# Side chains at the interface of a minibinder and a polyketide cyclase

The target is a polyketide cyclase from Lactobacillaceae, or possibly one domain of it.

Target sequence: MTKDFFTNTIATHATVATIKQILSNPQQLLRWDPEVSTVNNDANGFWLQRSGSALNQREHIAIGSQANQIFYRSTGGRIAYDLIFTLVAEDGQTVIQESFYLVGENRLKLPLTLLAPIAKHAFNINLTNLAQLAETSSFSEGGV

Starting minibinder sequence: STMEELKRLAKEGRVDEFIKLAIEFSIMLFDKADSEGKLSPQEYRDYYETSLIAIYLLENTSN

Structure prediction before any mutation:
């Protein structure tokens, strides 16, 4: 494992299964990442486009899954990266760890590492939205 | 200017608003650098200053 660019963590009452279902369904991204305007599924994952200006205006996300992890691998945009969601059930909650790894050489004309705290914050907002979406889904199946 | 607004938001501790504007500003600078091949010296300085302010702001409000 290379060193992460950043990691975010959140706890939620939603189950591991519900969170995996949402992360594994590309169309759900439209419900928890408000900057994404289109999602087009393919065999391995999906293409997305963002509605405003973005570093990755368009990118492909390849989806991988293991028992307690969902992997997003981004290509086709300005920045290639891996986003790993690790899900751990703990004391009646699920802890979601979201780890971002840069992939390959990044030769943008500005240093990307200076954006790490900004990117970490932006991804944490989306992670919070994911957790809330998952709780809404779990509530309808089994309550708070 | 954008830098004046970023500094104001940071001074007032308005973290979410600062980050949203900082992202938009940084993207504009990346787009300009890609399309024009360079930024002005002031634009490079503004990018670095925005990043430094973000580090200070997020480190002081994440506890």
């Amino acid at each position: 494992m290379t060193k992460d660019f950043f990691t975010n963590t959140i706890a939620t009452h939603a189950t591991v299964a519900t969170i995996k279902q949402i992360l594994s369904n590309p169309q759900q991204l439209l419900r928890w990442d408000p900057e994404v305007s289109t999602v087009n599924n393919d065999a391995n994952g999906f293409w997305l486009q963002r509605s405003g200006s973005a570093l990755n205006q368009r990118e492909h996300i390849a989806i991988g899954s293991q028992a307690n992890q969902i992997f997003y691998r981004s290509t086709g945009g300005r920045i290639a990266y891996d986003l790993i969601f690790t899900l751990v059930a703990e004391d009646g909650q699920t802890v979601i760890q979201e780890s971002f790894y840069l992939v390959g050489e990044n030769r943008l004309k500005l240093p990307l590492t200076l954006l790490a705290p900004i990117a970490k914050h932006a991804f944490n907002i989306n992670l919070t939205n994911l957790a809330q979406l998952a709780e809404t889904s779990s509530f309808s199946e089994g309550g708070v | 200017s954008t830098m004046e607004e970023l500094k104001r938001l940071a001074k007032e501790g308005r973290v979410d608003e600062f980050i949203k504007l900082a992202i938009e500003f940084s993207i504009m600078l990346f787009d300009k650098a890609d399309s024009e091949g360079k930024l002005s010296p002031q634009e490079y300085r503004d990018y670095y200053e925005t990043s430094l302010i973000a580090i200070y702001l997020l480190e002081n409000t994440s506890n």

All structures here are computed, and the effect of each substitution is inferred from the predicted interface rather than measured.

## The third helix and the edges of the interface

The first variant, L58Y, is predicted to be damaging. In the starting design, L58 on the binder's third helix rests against target P117 and H121. With tyrosine there, the binder cannot be placed on the target with confidence. The larger, stiffer side chain may fit poorly, and the starting design remains the current lead.

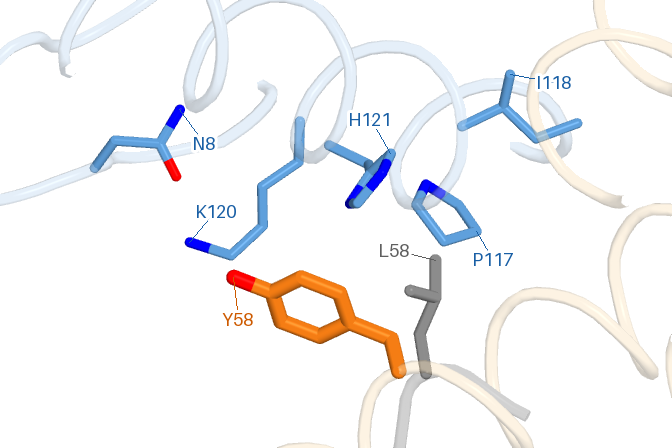
L58Y beside target P117, I118, K120 and H121, with the old side chain in gray, the new one in orange and target residues in blue. The close-ups each come from a single predicted structure, whose polar contacts are dashed; the description keeps to bonds found in a majority of the models.

Y44E is predicted to be tolerated. Y44, also on the third helix, lies against target L110, whereas glutamate finds no stable partner. Binder Y47 gains contact with target P111, and binder D16 loses its hydrogen bond to target H121. The ring at 44 seems dispensable, but removing it brings no gain, so the substitution is not kept.

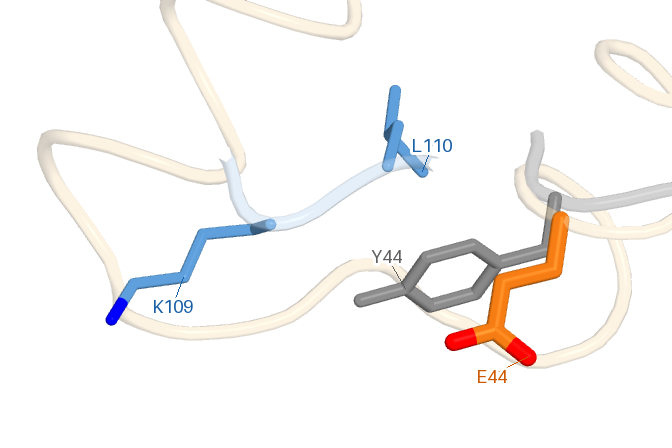
Y44E near target K109 and L110.

S51I is expected to hurt. The small serine sits midway along the third helix against target L114, and the isoleucine variant has no reliable modelled complex. Isoleucine branches right next to the backbone, which may be awkward here even though its neighbour is hydrophobic.

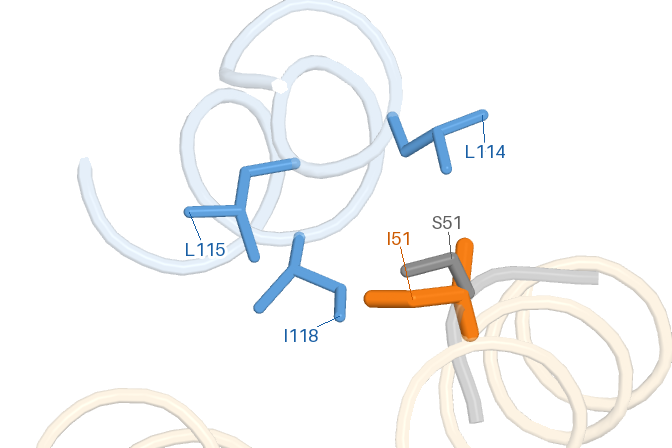
S51I with target L114, L115 and I118.

V15T is expected to make little difference. V15, on the binder's second helix, only grazes target H121, and the similarly shaped but polar threonine makes no lasting contact. The position appears peripheral, and valine stays.

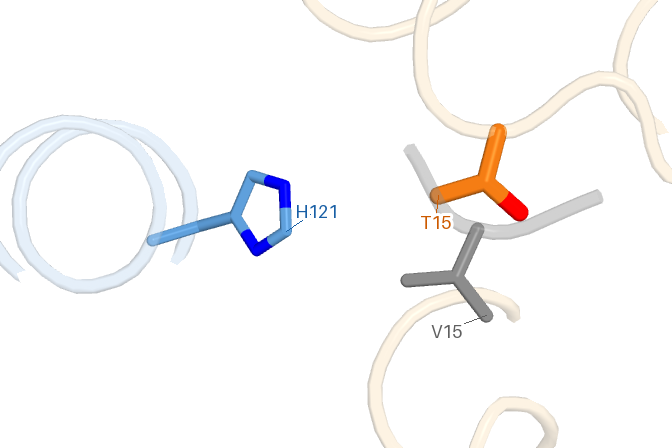
V15T next to target H121.

L58D is predicted to be neutral. Aspartate gives up the leucine's packing against target P117 and H121 and forms a salt bridge with target K120. Binder A22 also meets target I118, and binder A54 meets target P117. The gains and losses seem to cancel, and the current lead is unchanged.

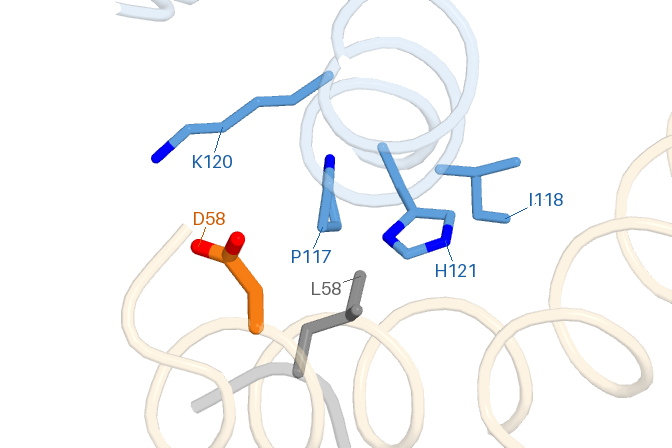
L58D among target P117, I118, K120 and H121.

Y44F is expected neither to help nor to hurt. Phenylalanine lacks the tyrosine hydroxyl but still covers target L110, while the hydrogen bond from binder D16 to target H121 disappears again. Neither the hydroxyl nor that bond looks important, and Y44 is retained.

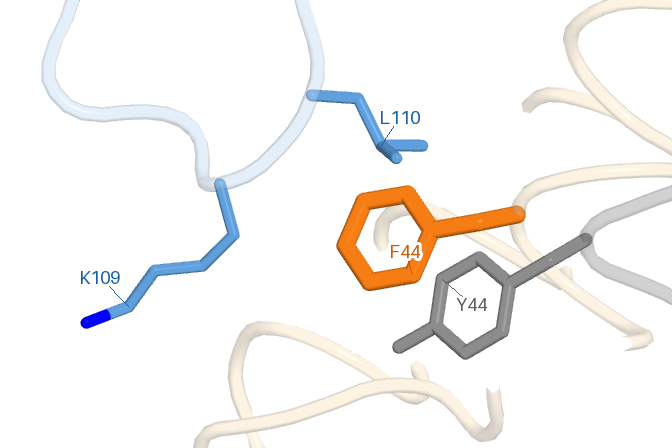
Y44F alongside target K109 and L110.

## The hydrophobic centre

F30V is predicted to be strongly advantageous. From the second helix, F30 reaches into a cluster of target leucines: L55, L108, L110 and L115. Valine keeps all but L115, and new contacts appear between binder A22 and target I118, binder A33 and target L110, and binder A54 and target P117.

Alanine is so short that it touches a partner only at close range. A plausible reading is therefore that the bulky ring props the proteins apart, while valine lets the helices settle and still offers the leucines a nonpolar surface. This variant becomes the current lead.

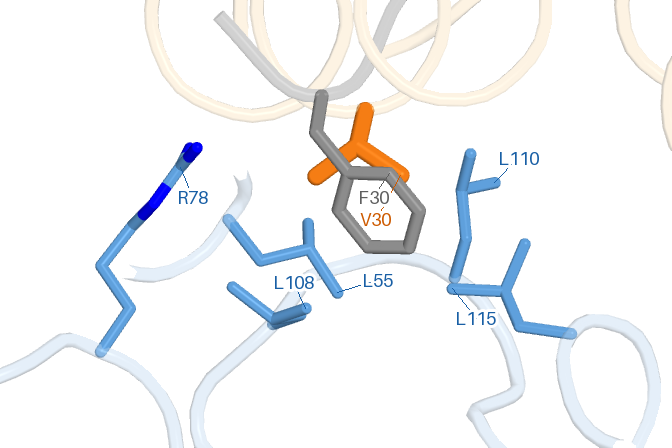
F30V among target L55, R78, L108, L110 and L115.

On this background, S51Y is predicted to be tolerated. In the current lead, serine touches target L114 and hydrogen bonds to its backbone. Tyrosine loses the bond but spans target L114 and P117, and binder Y47 adds packing against target P111. Size alone thus seems not to explain S51I, although the backgrounds differ. Serine is kept.

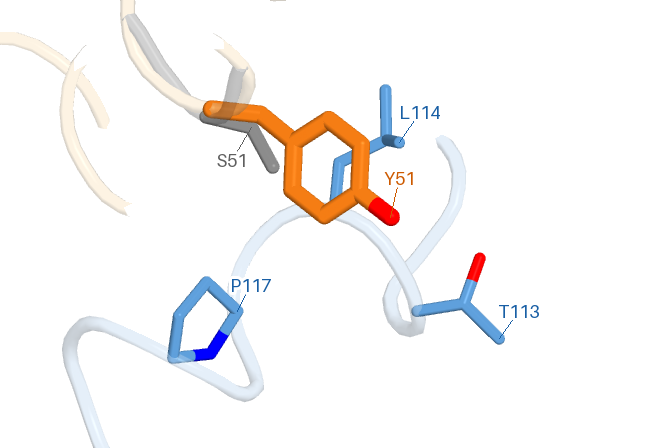
S51Y beside target T113, L114 and P117.

Y47Q is expected to hurt badly. On the third helix, Y47 lies against target L110, L114 and L115 and hydrogen bonds to the backbone of target P111. Glutamine bonds to the L114 backbone instead and no longer reaches L115. Binder A33 and L39 lose target L110, binder S51 shifts its packing from target L114 to P117, and binder L58 picks up target K120. A replacement hydrogen bond apparently cannot make up for the ring's fit among the leucines.

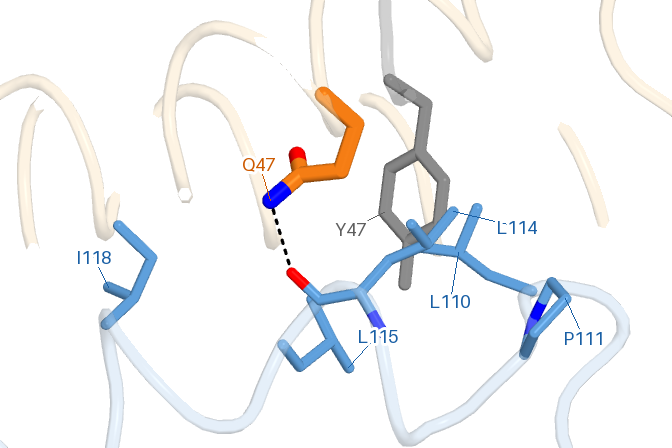
Y47Q with target L110, P111, L114, L115 and I118.

V15G+I23V is predicted to be very damaging. In the current lead, V15 only brushes target H121, while I23 on the second helix presses against target I118. The variant yields no trustworthy complex. Valine may be too short to reach I118, and glycine may destabilize the helix, but the two effects cannot be separated.

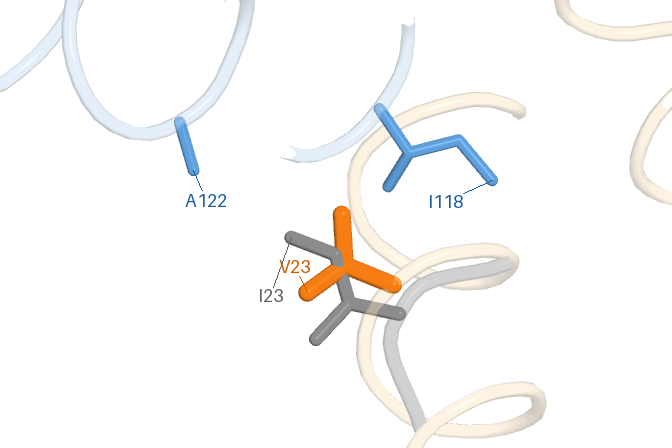
The I23V substitution near target I118 and A122.

V15S+I27Y is also expected to hurt greatly. I27, on the second helix, fits against the target loop of S53, A54 and L55, and the variant's placement is too uncertain to read new contacts. Tyrosine could crowd that loop, though serine at the peripheral position 15 may contribute as well.

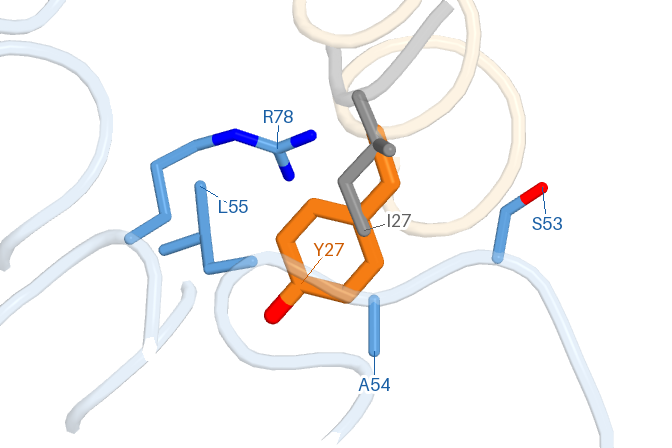
The I27Y substitution beside target S53, A54, L55 and R78.

For Y47M, the prediction is severe damage. Methionine is hydrophobic, but it has neither the flat ring that lies among the target leucines nor a hydroxyl to offer the backbone of target P111. No dependable binding arrangement emerges, which suggests that hydrophobicity alone is not enough here.

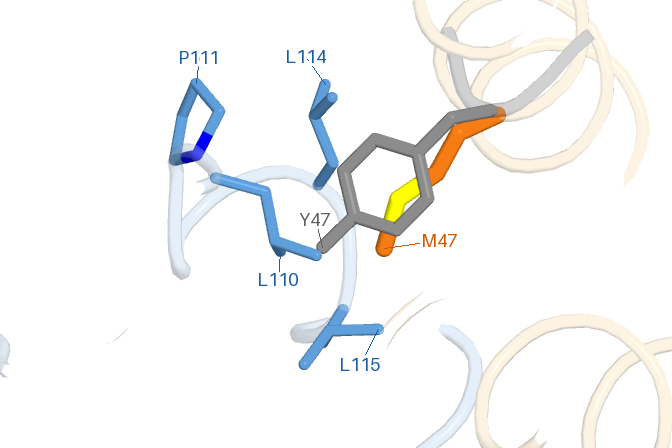
Y47M among target L110, P111, L114 and L115.

D16S+Y47V is predicted to be highly damaging too. Binder D16 has only a glancing contact with target H121 in the current lead, whereas Y47 is deeply engaged, and the variant's bound position is unresolved. Given the other variants at 47, the short valine is the likelier cause, but D16S is not tested alone. The current lead still carries only F30V.

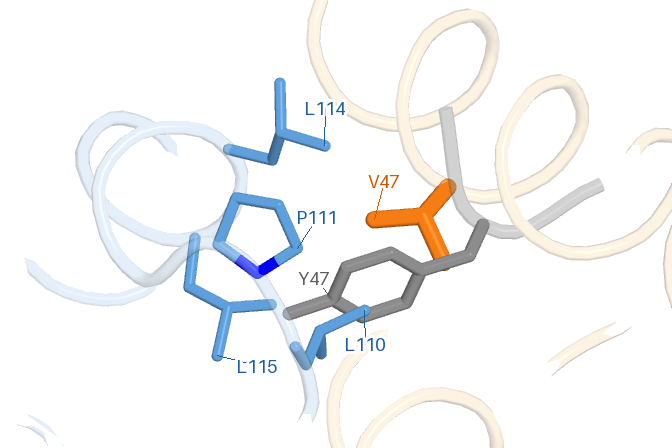
The Y47V substitution with target L110, P111, L114 and L115.

## The flanks around target R78, K120 and H121

I19L+D34R, a pair on the second helix, is expected to hurt. D34 forms a salt bridge with target R78 and a hydrogen bond to the backbone of target K109. Arginine instead touches target L108 and puts a positive charge near R78. At 19, leucine moves the contact from target H121 to I118.

Binder V30, A22 and A54 also lose target L55, I118 and P117, respectively, although binder Y47 gains packing with target P111. Charge repulsion is a reasonable explanation, but either substitution could contribute, and neither is kept.

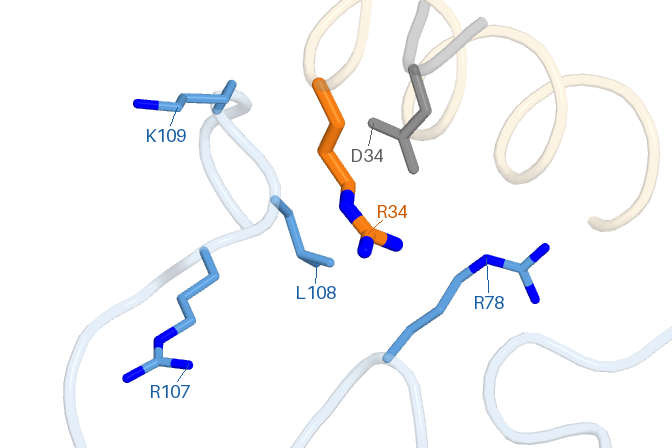
The D34R substitution near target R78, R107, L108 and K109.

L58D, now made alongside V30, is predicted to be advantageous. Aspartate again trades target P117 and H121 for a salt bridge with target K120, and this time it also packs against that lysine. The closer seating proposed for V30 may position the charge better, so a substitution that is neutral on one background can be useful on another. The current lead becomes F30V+L58D.

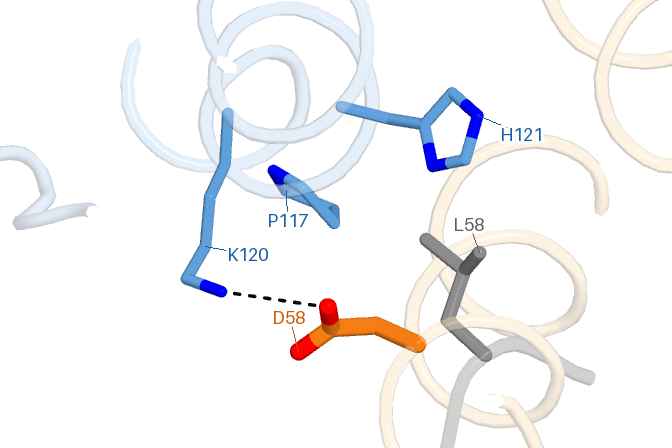
L58D beside target P117, K120 and H121.

D34R by itself is expected to hurt severely. In this lead, D34 only skims target R78, L108 and K109. Arginine leans on L108 but brings like charges together at R78, and packing is lost between binder V30 and target L55, binder A33 and target L110, and binder D58 and target K120. Electrostatics act beyond touching distance, which may be why a lightly engaged position is so sensitive to charge reversal.

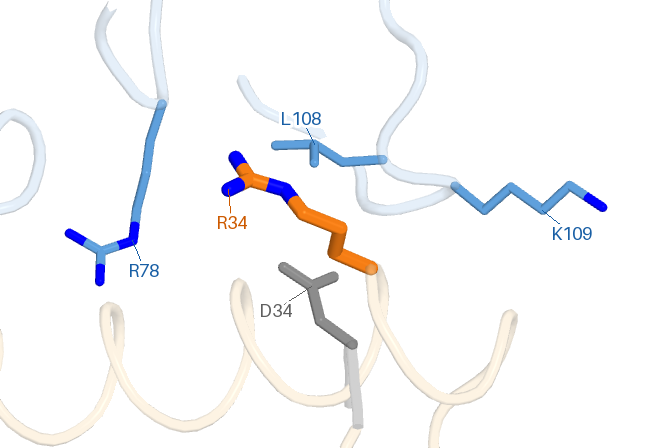
D34R with target R78, L108 and K109.

I19N+D34Q is predicted to be damaging. Asparagine at 19 still touches target H121, and glutamine at 34 hydrogen bonds to target R78 and rests on target L108, while binder D58 loses its packing against target K120. The contacts do not clearly explain the result. Losing the negative charge at 34 or the nonpolar surface at 19 could be responsible, and the pair is set aside.

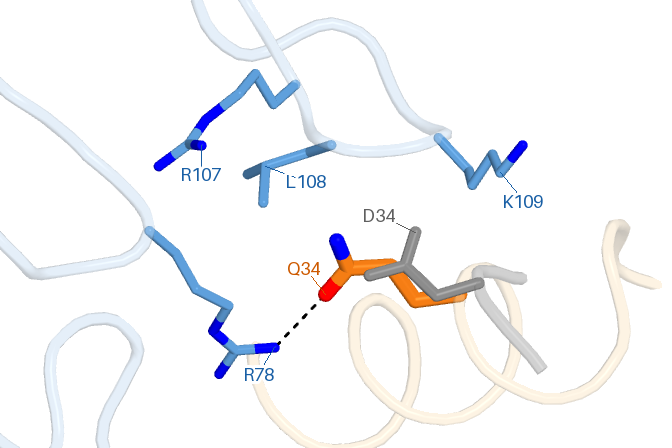
The D34Q substitution near target R78, R107, L108 and K109.

I19F+I55K is expected to help. Both positions keep their partners: phenylalanine lies against target H121, and lysine, on the third helix, against target P117. Binder A22 loses target I118 and binder V30 loses target L110, so the contacts give no obvious reason for the gain. An aromatic ring may suit the histidine, and lysine can pack with its hydrocarbon stem while its charge faces water. Neither substitution is isolated, and both are carried forward.

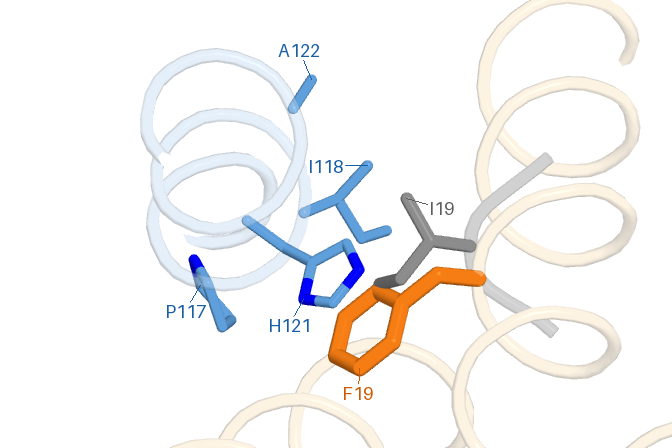
The I19F substitution beside target P117, I118, H121 and A122.

## The interface as a whole

The best design of the series is I19F+F30V+I55K+L58D. Its interface is modelled with confidence, and the combination is predicted to be strongly advantageous over the start.

Final sequence: STMEELKRLAKEGRVDEFFKLAIEFSIMLVDKADSEGKLSPQEYRDYYETSLIAKYLDENTSN

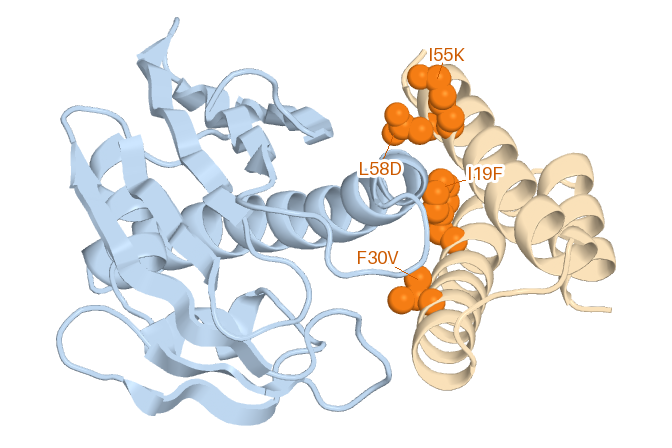
The whole final complex, with the target in pale blue, the binder in pale orange and the side chains that differ from the start as orange spheres.

The predictions favor a binder that fits closely against the target's leucine-rich patch. Binder position 30 does much better with a compact valine than with phenylalanine. Position 47 favors tyrosine, which combines packing on target L110, P111, L114 and L115 with a hydrogen bond to the backbone. Beside these, the aliphatic binder residues I23 and I27 cover target I118 and the S53 to L55 loop.

On the flanks, the predictions favor acidic side chains facing the target's basic ones: binder D31 and D34 at target R78, and binder D58 at target K120 once V30 is present. Binder F19 and K55 are supported as a pair, against target H121 and P117. Position 44 is permissive, accepting phenylalanine or glutamate on the starting background.

The substitutions to avoid, by these predictions, are glutamine or methionine at binder position 47, arginine at 34, isoleucine at 51 and tyrosine at 58. Valine at 23 or 47 and tyrosine at 27 are also suspect, though each is seen only together with another substitution.